The target is peroxiredoxin: MSTTSKFVIFAHNATYDKLHQVATLGMTAAAMGKDVIIVLLFWTIKKLAEGKIDQIDFPPEYAESAEEVTRLLKEKKVPKISEMFQDAKHVGKLRLIACSAGLEYMGVDAGAVERSVDEVLGLPAILSLTTDAETKLFI

The starting antibody Fv, numbered sequentially along each chain, is: VH: QVQLVQSGAEVKKPGSSVKVSCKASGYTFSNYPIHWVRQAPGQGLEWIGYIFPLDGSTEYNQKFKDKATITADESTNTAYMELSSLRSEDTAVYYCARIRVVSNYWGQGTLVTVSS VL: DIQMTQSPSTLSASVGDRVTITCSASSSLFFVHWYQQKPGKAPKLLIYTTSKLKSGVPARFSGSGSGTEFTLTISSLQPDDFATYYCHQYYSFPFTFGQGTKVEVK

Computed backbone of the complex, before any changes:
Amino acid sequence: MSTTSKFVIFAHNATYDKLHQVATLGMTAAAMGKDVIIVLLFWTIKKLAEGKIDQIDFPPEYAESAEEVTRLLKEKKVPKISEMFQDAKHVGKLRLIACSAGLEYMGVDAGAVERSVDEVLGLPAILSLTTDAETKLFI
Amino acid sequence: QVQLVQSGAEVKKPGSSVKVSCKASGYTFSNYPIHWVRQAPGQGLEWIGYIFPLDGSTEYNQKFKDKATITADESTNTAYMELSSLRSEDTAVYYCARIRVVSNYWGQGTLVTVSS
Amino acid sequence: DIQMTQSPSTLSASVGDRVTITCSASSSLFFVHWYQQKPGKAPKLLIYTTSKLKSGVPARFSGSGSGTEFTLTISSLQPDDFATYYCHQYYSFPFTFGQGTKVEVK
Repeated sequence: MSTTSKFVIFAHNATYDKLHQVATLGMTAAAMGKDVIIVLLFWTIKKLAEGKIDQIDFPPEYAESAEEVTRLLKEKKVPKISEMFQDAKHVGKLRLIACSAGLEYMGVDAGAVERSVDEVLGLPAILSLTTDAETKLFI
Repeated sequence: QVQLVQSGAEVKKPGSSVKVSCKASGYTFSNYPIHWVRQAPGQGLEWIGYIFPLDGSTEYNQKFKDKATITADESTNTAYMELSSLRSEDTAVYYCARIRVVSNYWGQGTLVTVSS
Repeated sequence: DIQMTQSPSTLSASVGDRVTITCSASSSLFFVHWYQQKPGKAPKLLIYTTSKLKSGVPARFSGSGSGTEFTLTISSLQPDDFATYYCHQYYSFPFTFGQGTKVEVK
């Protein structure tokens, strides 16, 4: 099966800079013909469920640059994270999977999460789908 | 309004096969998995497997891996389940369903009867 | 495979009774889901993630539990509640249902 390889991103961190990298790598891998699976964990689930996935925020250690970078992103009309995920699903094969533990740990609305992803699965089911991936990234 | 409409009841002889259809409407078919669940007479529910129509990927309960083949046709918004080498214990109602954590839609069920 | 075992298998009750159904999982789960099924009908989701009522489900239904033990309770049984109830897990492949609990008129 060398013509189709699975490309998996475990997305834990929910600041804009991290999610932008998740979306960019996922879209690029899908465009290259890979079977992309993005697994949302912990903070990404919370941000998604609260309707804040597109919020432009940065880790505290980059606070000095945050205002300037936010202004440039807006001036350059960089696509929203949600738009990048949707576009990636139409460019190629991309599946968003939320880890169901996040529904318990993060106290979030299950309906909001499931409307924003392709599946909500337990970690054993996720590992069954992802263990054989040629590429596994943690972001 | 999400609807899943299944093909009609079938009476089959042992050793033959049957293909049950599940036509979806009221939503974007490709974006949601379709599950298949069986219920033998007087018995409980058993998960057979599911398909993602967008990319055709499937997961099967190992119990049914050599019995059932699940497919989907995006052009007709229809999922299929084919049962092979039918035996009397395959007599059951077969449901298709669009199952998520909260949203949950089921077809009306298709009775497959296997008798000589 | 995660085995889901319900107790009791059959329960005879009268209108107004408090009904309790248990579901025991062979492995620890974060939550279960509960379905109701009437004869000749497809199953209907009642409770998701252990304790959350599906829209339109009467408040007399409630769910609780954690780990390996989960409970569905009907606080005051109504005529519409005579049915078979199933617990269900989405945690691990294959997804599995309990064997069912039939609630029937006494």

Every structure and effect on binding described here is computed rather than measured.

Is heavy-chain R100->K with light-chain F30->S positive, negative or null for affinity? Positive, by prediction, and this mutant becomes the parent sequence. The lysine keeps backbone hydrogen bonds to target E114 and V117, while losing the one to D118. The serine trades packing against target A101 and Y105 for hydrogen bonds to S100, E104 and the A101 backbone. A small polar group seems to suit that site, though either change could be responsible.

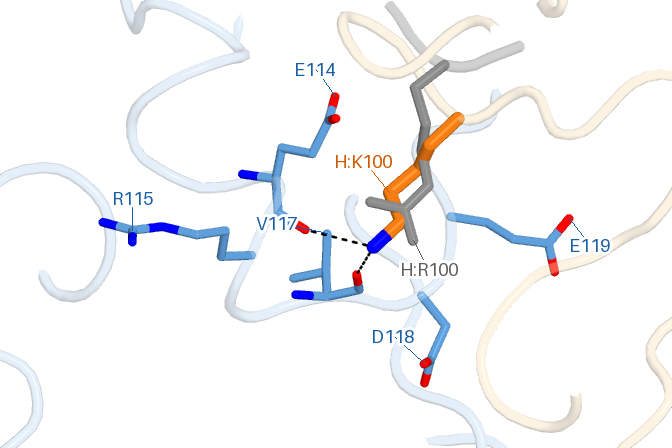
Heavy-chain R100->K is shown near target E114, V117 and D118, with the old side chain gray, the new one orange and target residues blue. Here and below, any dashes link polar atoms that lie close in one sampled model; the text follows the consensus of the predictions, so the two can differ.

Does heavy-chain Y50->V with light-chain F31->D make a better binder than the parent sequence? No, it is predicted to bind far worse and is dropped. Valine cannot supply the tyrosine's hydrogen bond to target E119. Aspartate replaces a ring resting on target S100, L103 and E104 with a negative charge that E104 probably repels.

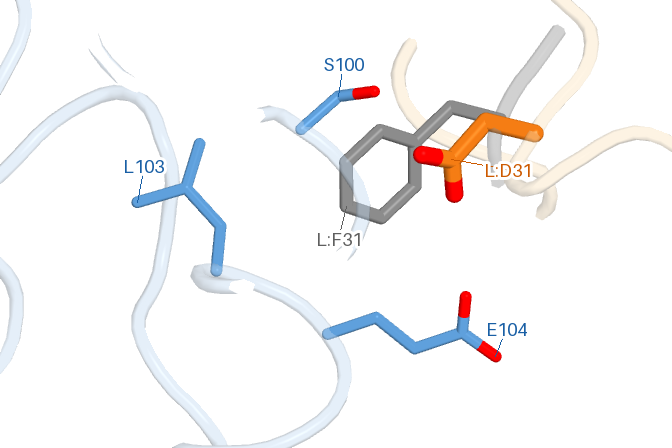
Light-chain F31->D is shown with target S100, L103 and E104.

What does heavy-chain L54->W with light-chain F93->L do to affinity? It reduces predicted affinity, so the parent sequence stays. Tryptophan makes fuller contact with target K93 and L94, but the light-chain leucine loses target S128 while keeping A125 and L129. Losing the aromatic ring there may outweigh the added packing.

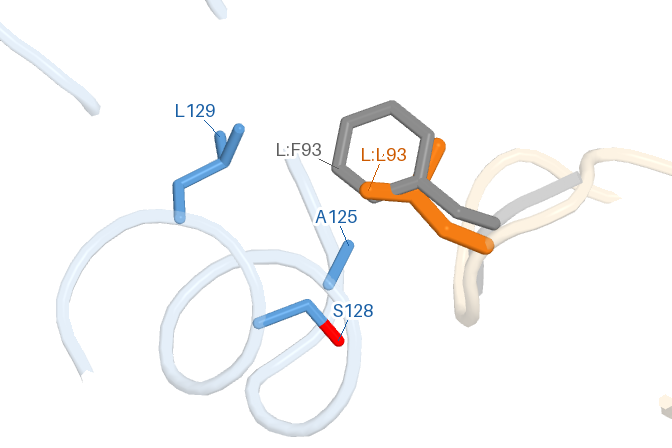
Light-chain F93->L is shown with target A125, S128 and L129.

Is heavy-chain P33->Y with light-chain Y90->Q bad news for binding? No, the prediction is good news, and both changes carry forward. Where proline only grazes target D118, tyrosine lies against D118 and E119 and hydrogen-bonds to R95 and E119. The glutamine gives up a backbone hydrogen bond to target G122, so the new tyrosine is the likelier, though unproven, source of the gain.

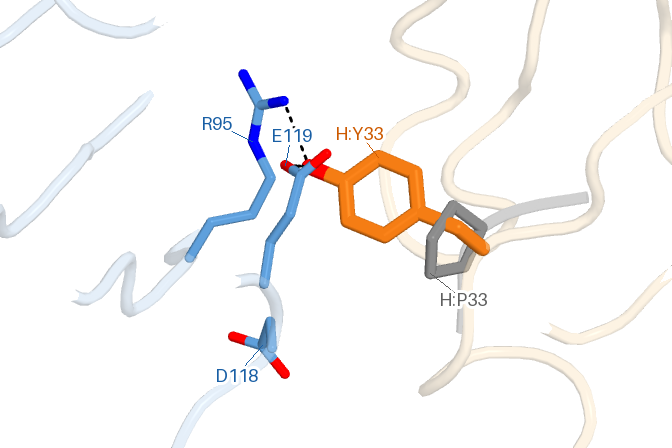
Heavy-chain P33->Y is shown with target R95, D118 and E119.

How would light-chain K52->V and S92->G alter the interaction? They likely wouldn't, according to the prediction, and neither is kept. Both positions are peripheral: valine loses a faint contact with target D109, and glycine skims target P124 and A125 much as serine does.

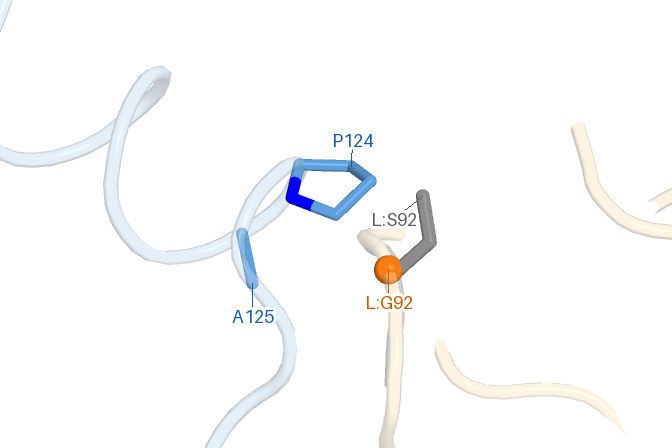
Light-chain S92->G is shown with target P124 and A125.

What is the expected outcome of heavy-chain S57->G with light-chain L29->I? Binding is expected to be about unchanged, and the parent sequence stands. Glycine forfeits a hydrogen bond to target R95, perhaps offset by light-chain F31 settling against target L103 and E104. Neither leucine nor isoleucine at light-chain 29 holds a lasting contact.

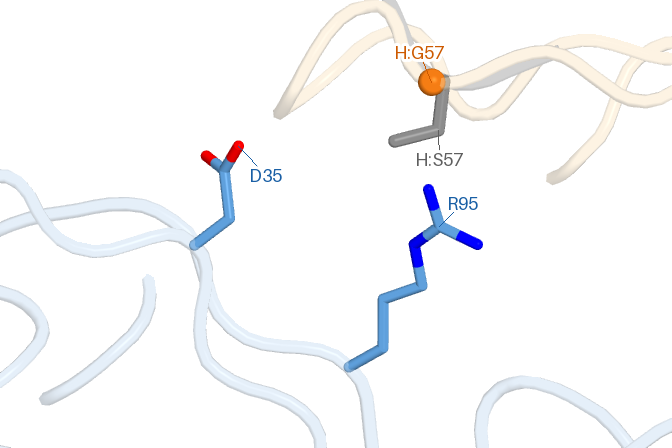
Heavy-chain S57->G is shown with target D35 and R95.

Would you rate heavy-chain Y50->T with light-chain L29->Y as positive, negative or null? Strongly negative for predicted affinity, so it is discarded. The new tyrosine reaches target Y105 with packing and a hydrogen bond. However, target E119 loses its hydrogen bonds to both heavy-chain 50 and Y33, which suggests that heavy-chain Y50 supports a larger polar network.

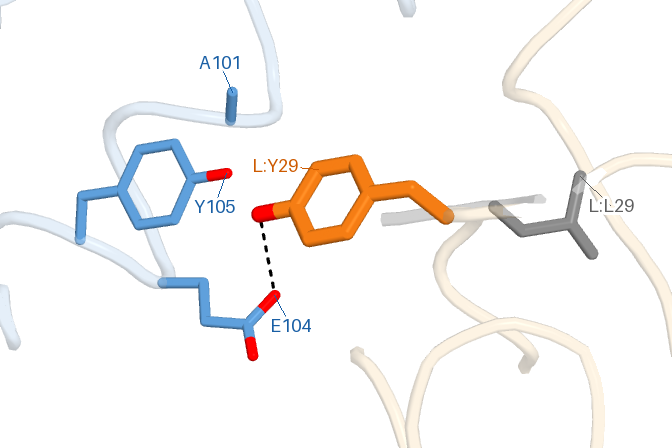
Light-chain L29->Y is shown with target A101, E104 and Y105, with the old binder laid onto the new pose.

Would you agree or disagree that heavy-chain F52->I with light-chain Y91->E beats the parent sequence? Disagree; predicted binding is about equal, and the mutant is not adopted. Isoleucine loses contact with target D118, and target R95 loses its bonds to heavy-chain Y33 and D55. The glutamate leaves target P124 but adds hydrogen bonds to S100 and, through its backbone, A125. These shifts may cancel.

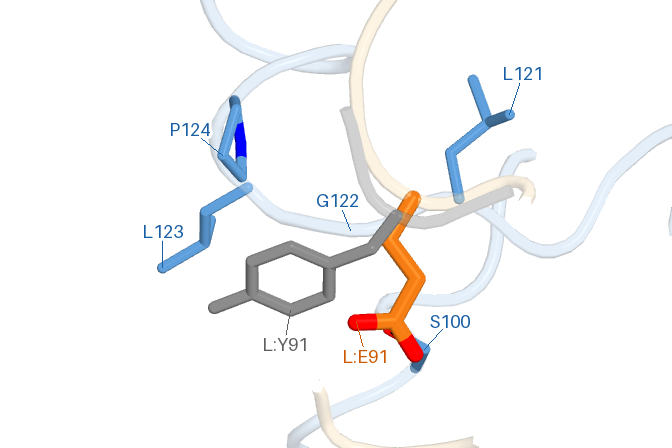
Light-chain Y91->E is shown with target S100, G122 and P124.

What happens to affinity with heavy-chain S103->N and light-chain F93->L? Computed affinity falls, and neither change is kept. Asparagine adds a hydrogen bond to target E114, but heavy-chain V101 loses its own. Leucine no longer reaches target L121, again suggesting that this hydrophobic patch prefers phenylalanine.

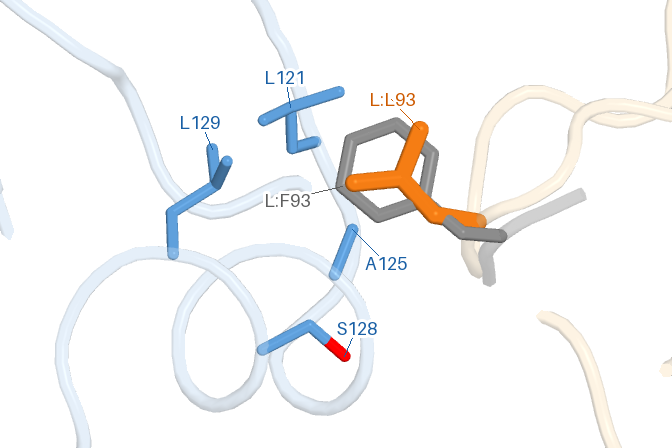
Light-chain F93->L is shown with target L121, A125, S128 and L129.

Does heavy-chain S57->D with light-chain Y91->Q spell bad news for binding? Yes, modelled binding worsens, and the parent sequence stays. Aspartate forms a salt bridge with target R95, yet glutamine loses the packing against target P124. Hydrogen bonds also disappear between heavy-chain Y33 and target E119, and between light-chain S30 and target S100. The new charge pair apparently cannot cover those losses.

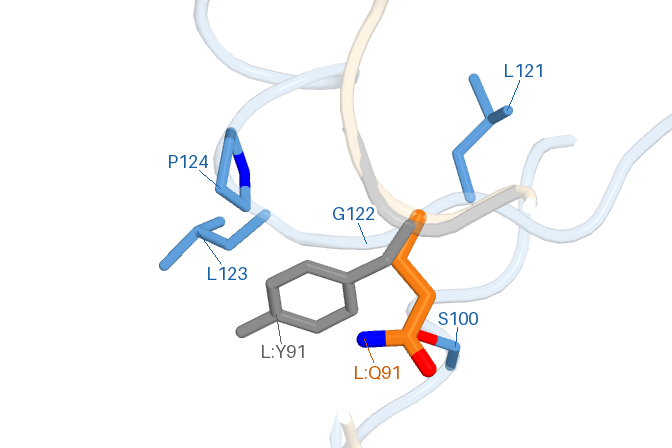
Light-chain Y91->Q is shown with target S100, G122 and P124.

How would heavy-chain F52->Y with light-chain S30->N affect the interaction? Its predicted strength stays about the same, so the mutant is set aside. Asparagine preserves the serine's hydrogen bonds to target S100, E104 and the A101 backbone. Tyrosine adds hydrogen bonds to target K89 and D118, and the contacts do not explain why no gain follows.

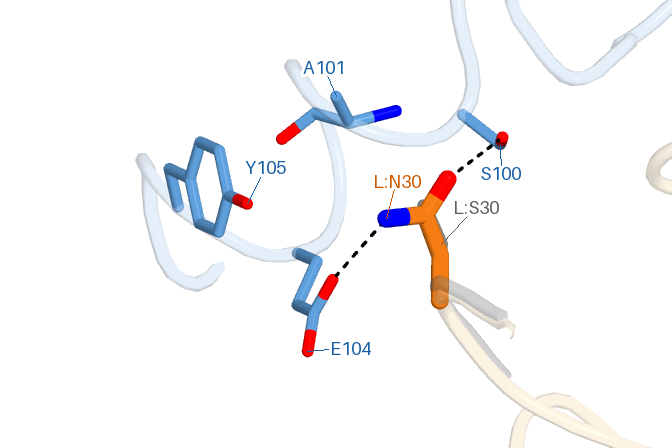
Light-chain S30->N is shown with target S100, A101, E104 and Y105.

What should we expect from heavy-chain L54->Y with light-chain S30->D? Improved binding is predicted, and this becomes the parent sequence. Leucine only brushes target K89, whereas tyrosine rests against K89 and K93 and hydrogen-bonds to the backbone of K89, G92 and L94. Aspartate keeps the bonds to target S100 and A101 but lets go of E104. The tyrosine's reach and hydroxyl offer a plausible explanation, although neither change is tested alone.

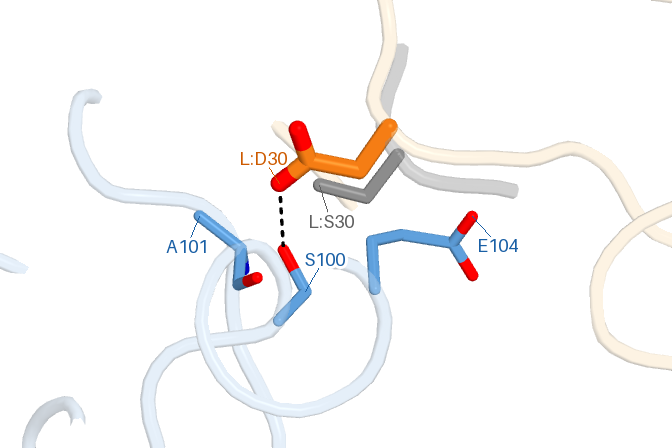
Light-chain S30->D is shown with target S100, A101 and E104.

Is heavy-chain Y54->S with light-chain F93->L positive, negative or null for affinity? Negative in the prediction, so it is dropped. Serine appears too short to reach the target backbone around K89 and G92, and leucine again loses target L121. Either loss could contribute.

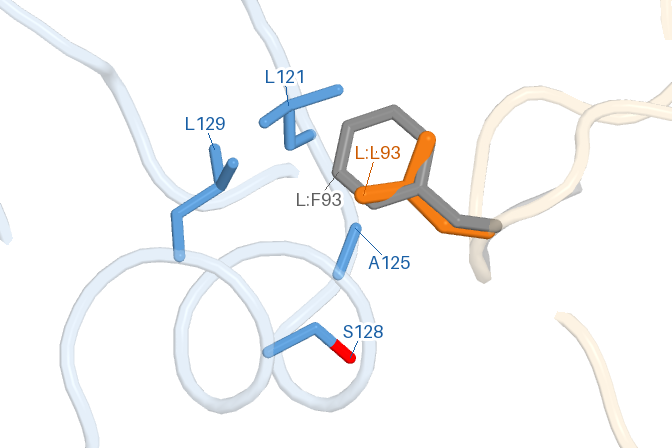
Light-chain F93->L is shown with target L121, A125, S128 and L129.

Is the mutant with heavy-chain Y50->F and light-chain D30->Q a better binder than the parent sequence? No, it is computed to bind worse and is not kept. Without the hydroxyl, heavy-chain 50 loses its hydrogen bond to target E119, and heavy-chain Y33 loses its bond there too. Glutamine, perhaps too long for its site, touches target A101 but makes neither of the aspartate's hydrogen bonds.

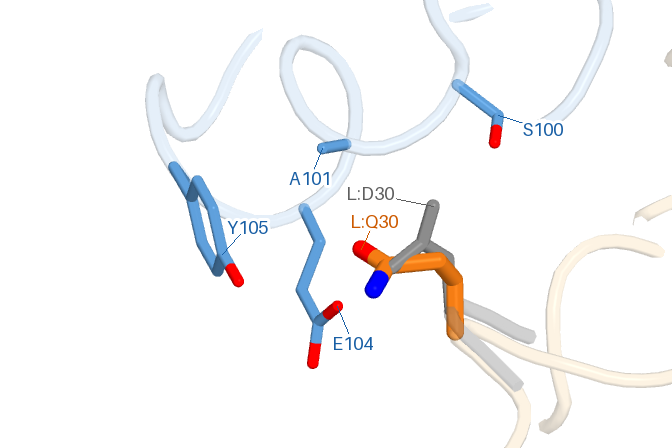
Light-chain D30->Q is shown with target S100, A101, E104 and Y105.

What does heavy-chain K100->E with light-chain T49->P do to affinity? It sharply reduces predicted affinity, and the parent sequence stays. The mutant cannot be placed reliably on the target, so any explanation is tentative. Lysine bonds to the backbone of target E114 and V117 and lies against the acidic E114 and D118, where glutamate would probably be repelled. The threonine scarcely meets target A110, but proline could distort its loop.

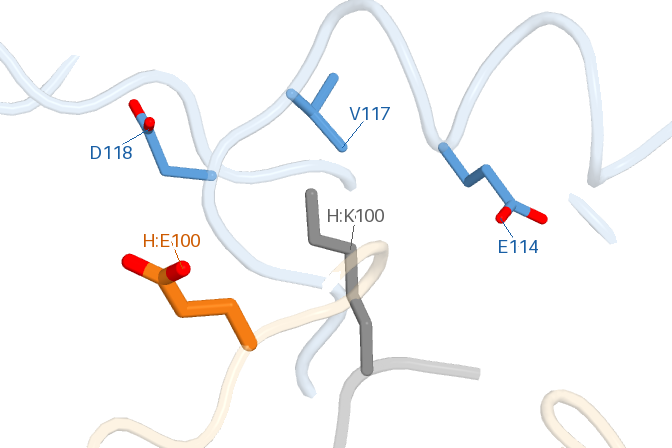
Heavy-chain K100->E is shown with target E114, V117 and D118.

The best design carries heavy-chain P33->Y, L54->Y and R100->K with light-chain F30->D and Y90->Q. It has a confidently modelled interface and is predicted to bind far better than the start.

Its sequence is: VH: QVQLVQSGAEVKKPGSSVKVSCKASGYTFSNYYIHWVRQAPGQGLEWIGYIFPYDGSTEYNQKFKDKATITADESTNTAYMELSSLRSEDTAVYYCARIKVVSNYWGQGTLVTVSS VL: DIQMTQSPSTLSASVGDRVTITCSASSSLDFVHWYQQKPGKAPKLLIYTTSKLKSGVPARFSGSGSGTEFTLTISSLQPDDFATYYCHQQYSFPFTFGQGTKVEVK

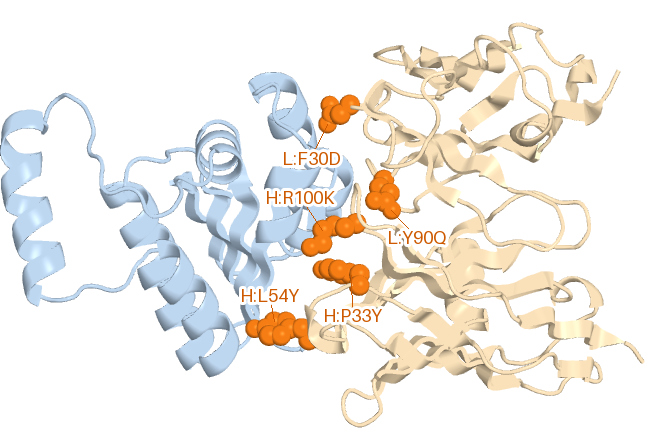
The whole final complex is shown with the target pale blue, the binder pale orange and side chains that differ from the start as orange spheres.

Because the changes come in pairs, preferences at single positions are inferences. On the heavy chain, the predictions favor tyrosines at 33 and 50 to hydrogen-bond with target E119, and another at 54 to reach the target backbone around K89 to L94. They also favor lysine at heavy-chain 100 beside target E114 and D118, with the backbone of heavy-chain 101 to 103 holding target E114.

On the light chain, they favor a short polar residue at 30, such as aspartate, serine or asparagine, to bond with target S100 and A101. Phenylalanine suits light-chain 31, beside target S100 to E104, and light-chain 93, against target L121, A125 and L129.

The predictions argue against replacing heavy-chain Y50, shrinking light-chain F93 to leucine, or putting an acidic residue at heavy-chain 100 or light-chain 31. They give little reward for a new hydrogen bond or salt bridge when established contacts are lost along the way.